The binder covers a largely hydrophobic stretch of helical surface on Ribonuclease 3, lined with leucines, isoleucines and aromatic rings and bordered by lysines and a polar loop.

Target sequence: MKEEEKLTEFQKLIDYKFNNEALLAQALYTAKYGNFNNQRKHCKEFSTIGDIVLKLILALKEYDDGIRTPEGITVSKQMLESNETFKKIALTEFSLDKYVTSMNDEDLVESIILADIFEAIAGAMFLDSNRDYLTVQEKIVNKFYDKYKSEFYK

The starting design, a 73-residue minibinder: MEELSEEDLIFLAELYAELQEFLSKPLSEEEFEESMKKLKDAYPQSKNPNMKKLIKEVKKTIEELQEQRKKEQ

Computed backbone of the complex, before any changes:
């Protein structure tokens, strides 16, 4: 699938049209691909901010759901906010392995690369929306939260 | 096009740290007052209305949690 088609299809999948599609394209580049092919611009520029934004939104949503005990917060940190859970969400809810731009020798499934890309998409959307955490909540977090909440918190 | 800034990262990391501290354990009145001051100082410095909205929501959550804990004492 061509990059333009990947971007168009992914934006439909998440129901969000980027104001600057270059941010989405960059969020979908692995570090290895970006270092060799995109002037060192890749997902890692967005993944740190995206990780923090996702965790802030999750903490606020969990508080609103009544998850306010040390036990509930421990479950959130260990299970819902982990890189392994973000990787699983990336694969099962967002099909990210279909849209990532990587080098031929990269194994997306057996590494944490898809967790980094997932975080990077959240970070890119946060920046593209002019730092609107509610947009990231609506378009990303709300797509997986209820399923994973019911799985971990019962 | 807005560029990613180190100030955004530091700001978000500080918000997250304050929120997590309150969610994970009870805080003294001194610790609460100190956190409210940090959040107040951060709030006036932001000119972005969406960032102000996030700061306000974090502050509201911490205030509600502190009030709930007072009632349980």
């Amino acid at each position: 699938m061509k990059e333009e088609e990947k971007l168009t299809e992914f934006q439909k999948l998440i129901d969000y049209k980027f104001n600057n599609e270059a941010l989405l394209a960059q969020a979908l580049y692995t570090a290895k691909y970006g270092n060799f092919n995109n002037q060192r611009k890749h997902c890692k520029e967005f993944s740190t901010i995206g990780d923090i934004v996702l965790k802030l939104i999750l903490a606020l949503k969990e508080y609103d759901d009544g998850i306010r005990t040390p036990e509930g917060i421990t479950v959130s940190k260990q299970m819902l906010e982990s890189n392994e859970t973000f990787k699983k969400i990336a694969l099962t809810e967002f099909s990210l392995d279909k849209y990532v731009t990587s080098m031929n020798d990269e194994d997306l499934v057996e590494s944490i690369i898809l967790a980094d890309i997932f975080e990077a998409i959240a970070g890119a959307m946060f920046l593209d929306s002019n730092r609107d955490y509610l947009t990231v909540q609506e378009k990303i977090v709300n797509k997986f939260y209820d399923k994973y909440k019911s799985e971990f918190y019962k | 096009m807005e560029e990613l800034s180190e100030e955004d990262l530091i700001f978000l990391a500080e918000l997250y740290a304050e929120l997590q501290e309150f969610l994970s354990k009870p805080l003294s009145e001194e610790e609460f007052e100190e956190s409210m001051k940090k959040l107040k100082d951060a709030y006036p410095q932001s000119k972005n209305p969406n960032m102000k909205k996030l700061i306000k929501e974090v502050k509201k959550t911490i205030e509600e949690l502190q009030e709930q804990r007072k009632k349980e004492q």

All structures and binding outcomes here come from prediction, and none has been measured.

The binder's first helix lies along target Ile49, Ile52 and Leu56, while its third helix meets target Leu60, Tyr63 and Tyr133. Binder Asp8, Asn48 and Asn50 make polar contacts with the target loop carrying Asn130 and Arg131. Each candidate makes one or two changes to the baseline, meaning the best binder design so far.

## Candidate 1: positions 23 and 61

Leucine 23 to isoleucine is paired with threonine 61 to valine. Leu23, in the first helix, rests on target Ile73, and Thr61, in the third, on target Leu60 and Tyr63. With both changes, the modelled complex seems about as tightly bound, so the baseline stays. Ile23 adds target Thr74 and Lys77, while Val61 loses target Leu60. These conservative swaps may simply trade contacts.

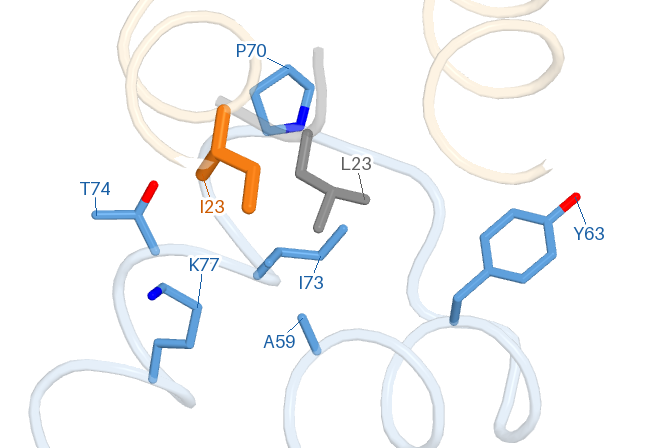
Leucine 23 to isoleucine, with the old side chain gray, the new one orange and target residues, including Ile73, Thr74 and Lys77, blue. Only one of the repeated predictions is pictured each time, with dashes for its possible hydrogen bonds; the text follows the consensus of the predictions, so the two can differ.

## Candidate 2: position 12

Leucine 12 to phenylalanine enlarges a first-helix residue seated among target Ile49, Ile52, Leu56 and Phe126. The change likely leaves predicted complex formation unaffected and is not kept. The ring retains these partners except Leu56, suggesting that the patch accepts a larger hydrophobic group without rewarding it.

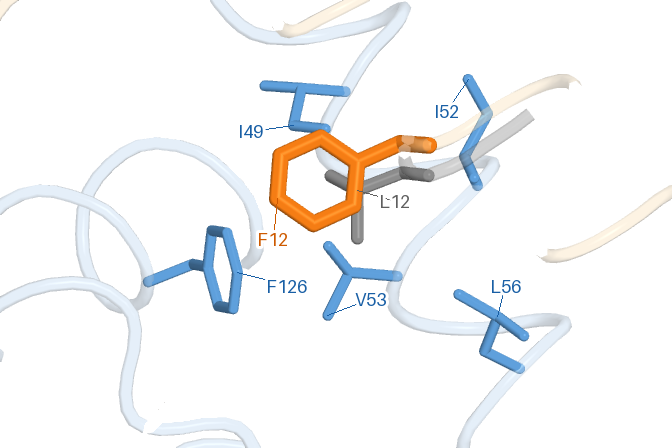
Leucine 12 to phenylalanine, with target Ile49, Ile52, Leu56 and Phe126.

## Candidate 3: position 16

Tyrosine 16 to methionine replaces a first-helix ring lying against target Lys55 and Leu56. The modelled interface is plausibly as stable as before, and the baseline stands. Methionine touches the same residues, so a flexible chain can apparently stand in for the ring.

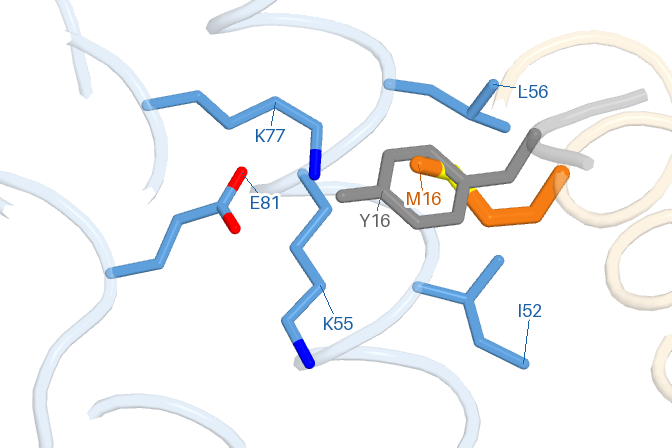
Tyrosine 16 to methionine, with target Ile52, Lys55 and Leu56.

## Candidate 4: positions 1 and 61

Methionine 1 to alanine accompanies threonine 61 to tryptophan. Met1 has no lasting target contact, while Thr61 touches target Leu60 and Tyr63. This candidate's predicted binding is far weaker than the baseline's, and it is dropped. Ala1 grazes target Asn20, Trp61 adds target Ala59, and binder Glu57 loses target Leu60. Crowding by the bulky indole is a plausible cause, though neither change is tested alone.

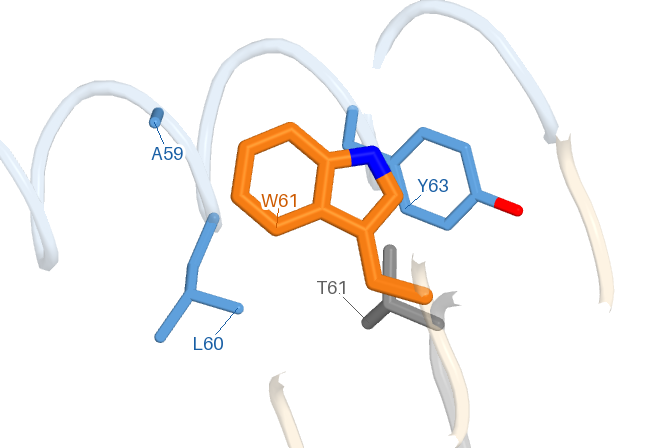
Threonine 61 to tryptophan, with target Ala59, Leu60 and Tyr63.

## Candidate 5: positions 8 and 20

Aspartate 8 to arginine and glutamine 20 to isoleucine both alter the first helix. Asp8 forms a salt bridge with target Arg131, and Gln20 a hydrogen bond with target Lys77. Judged against the baseline, the computed hold is looser, so neither is kept. Arg8 finds no steady partner, and Ile20 rests on target Ala59. Either lost polar link could matter, as could repulsion between the arginines.

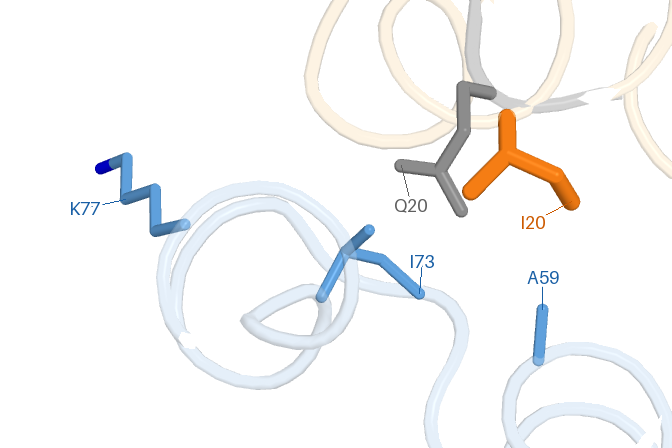
Glutamine 20 to isoleucine, with target Ala59, Ile73 and Lys77.

## Candidate 6: position 2

Glutamate 2 to tyrosine alters the binder's N-terminal loop, where Glu2 only brushes target Asn130 and Arg131. Following the change, predicted binding is enhanced, and this becomes the baseline. Tyr2 lies against target Asn20, Leu23 and Asp128. Its broad ring probably helps by covering surface that the short, charged glutamate leaves unused.

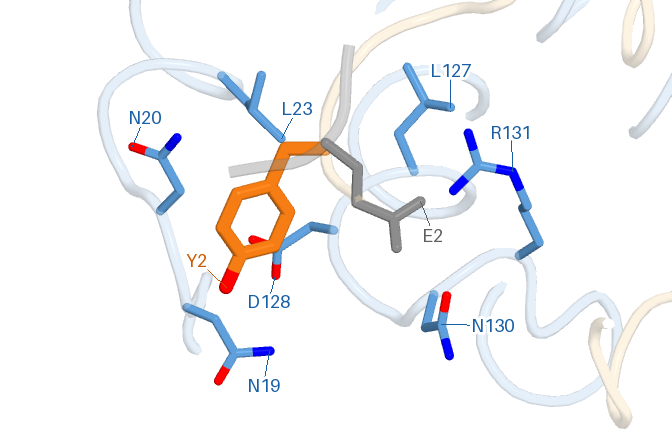
Glutamate 2 to tyrosine, with target Asn20, Leu23 and Asp128.

## Candidate 7: position 53

Lysine 53 to aspartate reverses a charge in the third helix, at a residue in only light contact with target Tyr133. With this change, the modelled complex seems far more loosely bound, so lysine stays. The candidate cannot be placed reliably on the target, leaving no contacts to explain the loss. Aspartate's poor helix propensity or its negative charge may be responsible.

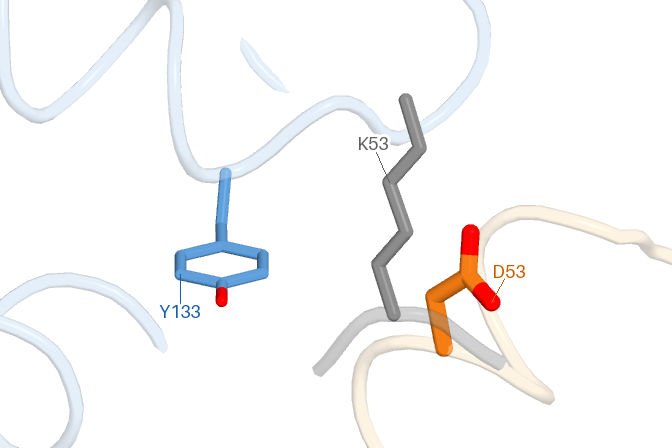
Lysine 53 to aspartate, with target Tyr133.

## Candidate 8: position 20

Glutamine 20 to aspartate introduces an acid where the baseline only just reaches target Lys77. Predicted complex formation is likely unaffected, and glutamine remains. Asp20 forms a salt bridge with that lysine, but the attraction may merely repay the cost of taking the charges out of water.

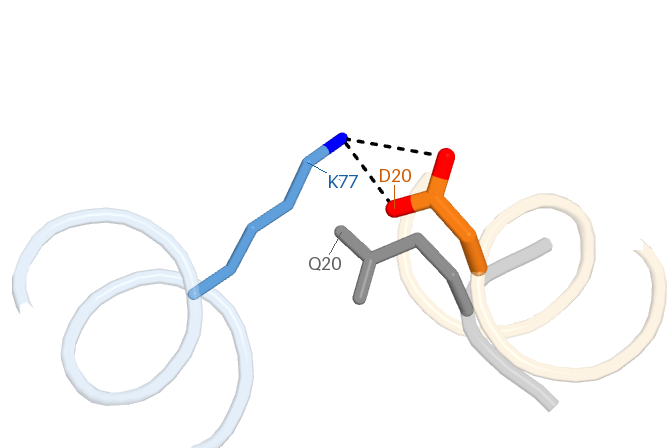
Glutamine 20 to aspartate, with target Lys77.

## Candidate 9: positions 19 and 48

Leucine 19 to phenylalanine comes with asparagine 48 to glutamine. First-helix Leu19 touches target Leu60, and loop residue Asn48 hydrogen-bonds to the backbone and side chain of target Asn130. The modelled interface is plausibly less stable, and the pair is set aside. Phe19 shifts to target Ala59, while Gln48 leans on target Arg131 without those hydrogen bonds. Either larger side chain may overshoot the original fit.

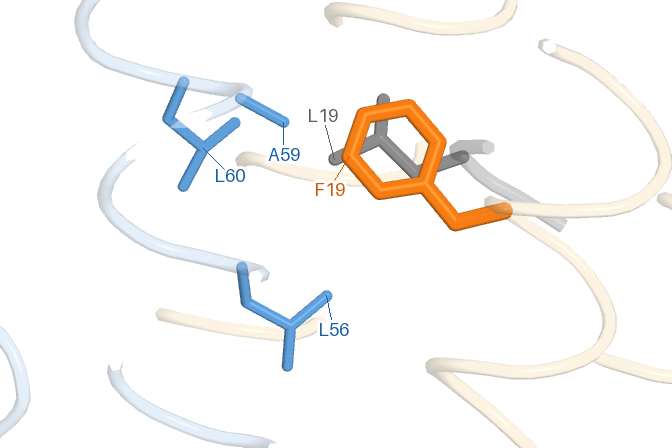
Leucine 19 to phenylalanine, with target Leu56, Ala59 and Leu60.

## Candidate 10: positions 1 and 65

Methionine 1 to serine is combined with leucine 65 to isoleucine. Met1 has no settled partner, and Leu65, in the third helix, touches target Tyr63. Binding of this candidate is predicted to be stronger than the baseline's, and both changes carry forward. The Ser1 backbone hydrogen-bonds to target Arg131, while Ile65 stays on target Tyr63. An anchored terminus could explain the gain, but so could subtler packing at position 65.

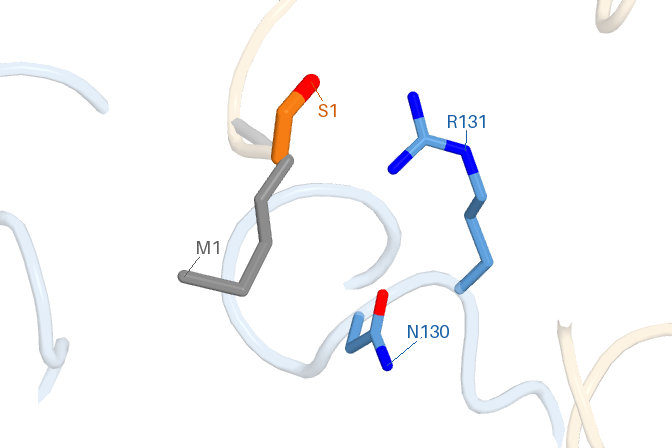
Methionine 1 to serine, with target Asn130 and Arg131.

## Candidate 11: position 16

Tyrosine 16 to glutamine puts an amide where the ring meets target Lys55 and Leu56. Against the baseline, the expected hold is neither firmer nor looser, and tyrosine stays. Gln16 keeps both partners and adds target Ile52. As with methionine, a medium-length chain seems sufficient here.

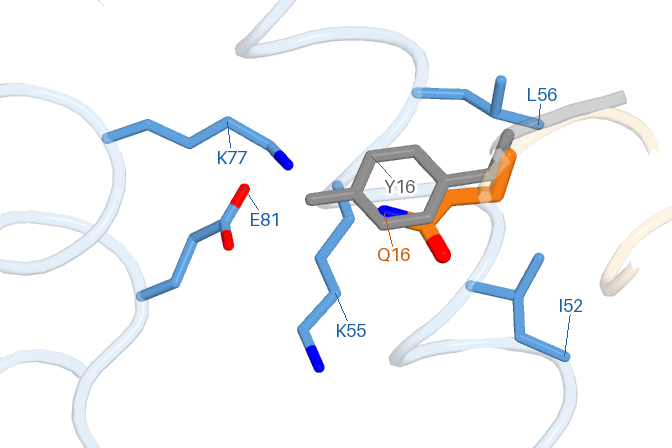
Tyrosine 16 to glutamine, with target Ile52, Lys55 and Leu56.

## Candidate 12: position 64

Glutamate 64 to arginine reverses the charge of a third-helix residue resting on target Tyr63. Afterward, predicted binding is essentially unaltered, so the baseline stands. Arg64 keeps that contact and forms a salt bridge with target Asp64, while binder Asn50 loses its packing against target Arg131. The new pair may be too exposed to add much, or be offset by that loss.

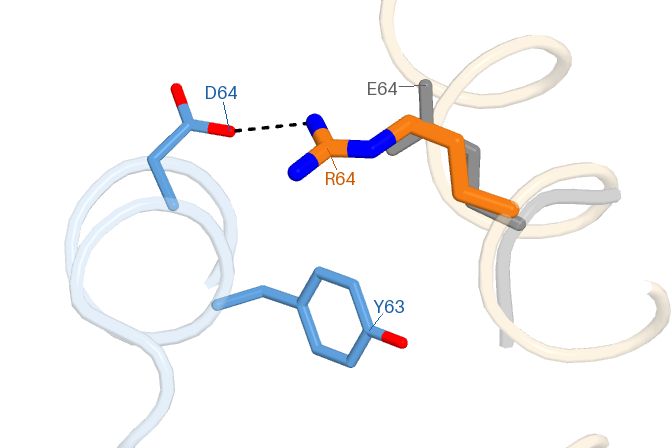
Glutamate 64 to arginine, with target Tyr63 and Asp64.

## Candidate 13: position 68

Glutamine 68 to glutamate adds a charge late in the third helix, where Gln68 skims target Tyr63. With glutamate, the modelled complex seems just as tightly bound, and the change is not adopted. Glu68 pairs with target Arg68, another salt bridge that probably competes with water at the rim.

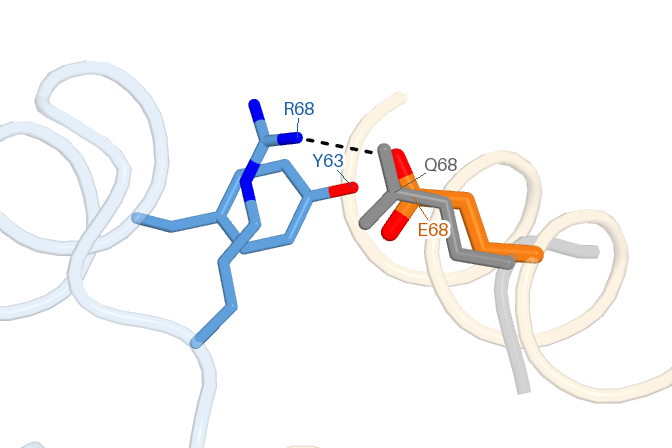
Glutamine 68 to glutamate, with target Tyr63 and Arg68.

## Candidate 14: positions 44 and 54

Proline 44 to asparagine is paired with leucine 54 to phenylalanine. Pro44, in the second helix, makes no steady target contact, and Leu54, in the third, touches target Tyr133. The prediction is that the pair likely favors complex formation, and both enter the baseline.

Phe54 spans target Leu56, Phe126 and Tyr133, while Asn44 still lacks a partner. Nearby contacts rearrange: binder Leu12 gains target Val53, binder Leu19 gains target Leu56, and binder Asn48 loses its bond to the backbone of target Asn130. The ring plausibly fills hydrophobic space that leucine cannot reach, although removing a helical proline may also help.

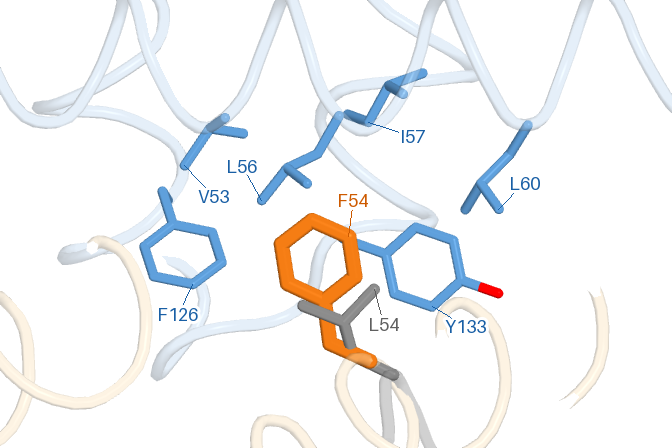
Leucine 54 to phenylalanine, with target Leu56, Phe126 and Tyr133.

## Candidate 15: positions 1 and 50

Serine 1 to threonine accompanies asparagine 50 to alanine. The Ser1 backbone bonds to target Arg131. Asn50, early in the third helix, hydrogen-bonds to the backbone of target Asn130 and touches target Arg131 and Asp132. The computed interface is plausibly much less stable, and both changes are discarded. Thr1 loses steady contact, and Ala50 retains only target Asp132. Releasing the target loop at both positions probably explains the loss, in unknown shares.

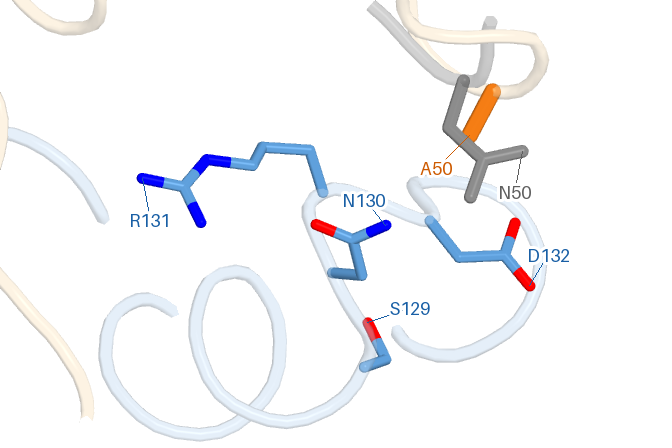
Asparagine 50 to alanine, with target Asn130, Arg131 and Asp132.

## Candidate 16: positions 23 and 57

Leucine 23 to valine and glutamate 57 to serine both shorten side chains. Leu23 touches target Pro70 and Ile73, and third-helix Glu57 lies across target Leu60 and Tyr133. The predicted hold is looser than that of the baseline, which stays. Val23 meets target Tyr63 instead, and Ser57 hydrogen-bonds to target Tyr133 but leaves target Leu60. Lost reach at either position may outweigh the new bond.

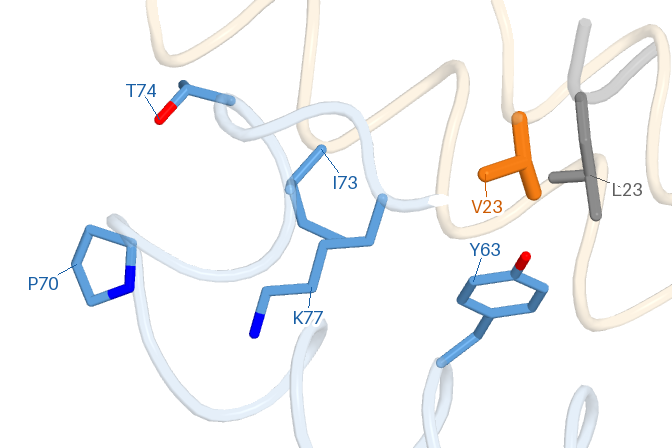
Leucine 23 to valine, with target Tyr63, Pro70 and Ile73.

## Candidate 17: position 16

Tyrosine 16 to glutamine recurs on the current baseline, where the ring touches target Ile52 and Lys55. Following the change, computed binding is about the same, and tyrosine remains. Gln16 keeps only target Ile52, again suggesting that little depends on the exact contacts here.

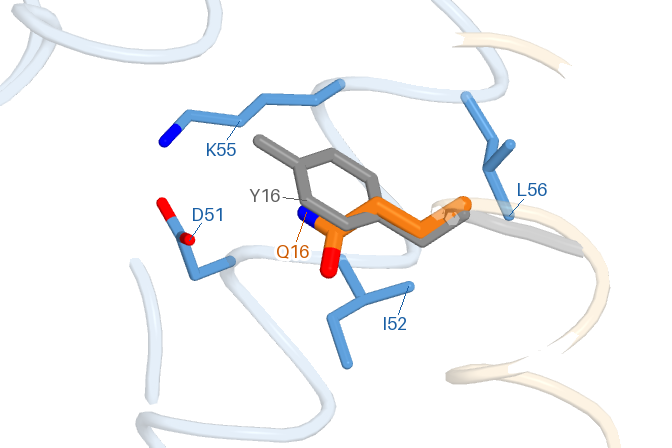
Tyrosine 16 to glutamine, with target Asp51, Ile52, Lys55 and Leu56.

## Candidate 18: positions 4 and 12

Leucine 4 to phenylalanine comes with leucine 12 to glutamate. Leu4, in the N-terminal loop, touches target Ile49 and Leu127, and Leu12 sits among target Ile49, Ile52, Val53 and Phe126. With these changes, the modelled complex seems far more loosely bound, and neither is kept. No trustworthy bound arrangement emerges. Since position 12 tolerates phenylalanine, burying a charge there is a likely cause, but the added bulk at position 4 cannot be excluded.

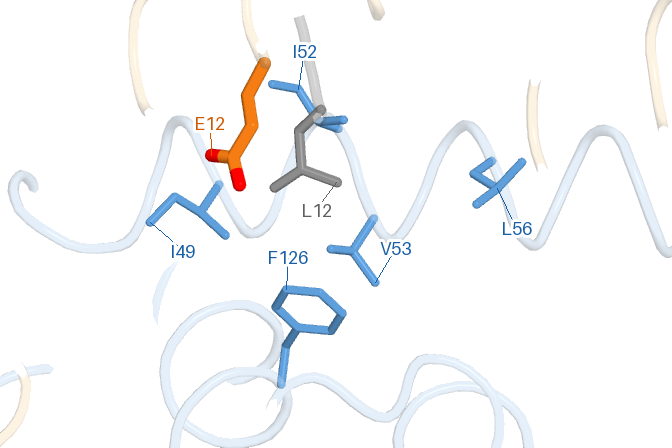
Leucine 12 to glutamate, with target Ile49, Ile52, Val53 and Phe126.

## The resulting design

The best design is candidate 14, predicted to bind far more strongly than the start. It carries methionine 1 to serine, glutamate 2 to tyrosine, proline 44 to asparagine, leucine 54 to phenylalanine and leucine 65 to isoleucine.

Final sequence: SYELSEEDLIFLAELYAELQEFLSKPLSEEEFEESMKKLKDAYNQSKNPNMKKFIKEVKKTIEEIQEQRKKEQ

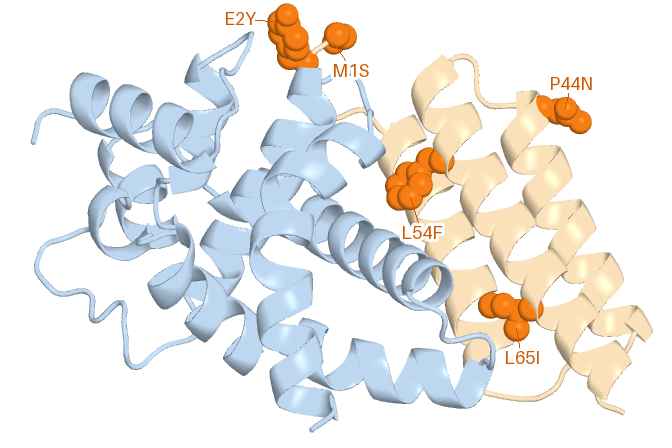
The whole final complex, with the target pale blue, the binder pale orange and the side chains that differ from the start as orange spheres.

## What this target wants

The predictions favor a hydrophobic center, with binder Leu4, Leu12, Leu15, Leu19, Met51 and Phe54 covering the target around Ile49, Ile52, Leu56 and Phe126. Binder Leu23 and Ile65 extend that packing to target Pro70 and Ile73. Tyrosine at binder position 2, finally resting on target Asn19, Asn20 and Asp128, is the only gain traced to a single change.

At the target's Asn130 and Arg131, the favored designs keep close polar partners: the backbone of binder Ser1 and Glu3, an acid at position 8, and asparagines at 48 and 50. They also keep binder Lys53 and Glu57 against target Tyr133, and a small side chain at 61. Binder position 16 is permissive, accepting tyrosine, methionine or glutamine, while added salt bridges from 20, 64 or 68 bring no predicted gain.

The clearest single thing to avoid in the binder is aspartate at 53. On the less certain evidence of paired changes, the predictions also disfavor a charge at 12, tryptophan at 61, phenylalanine at 19, shorter side chains at 23 and 57, and the loss of polar links to the target loop.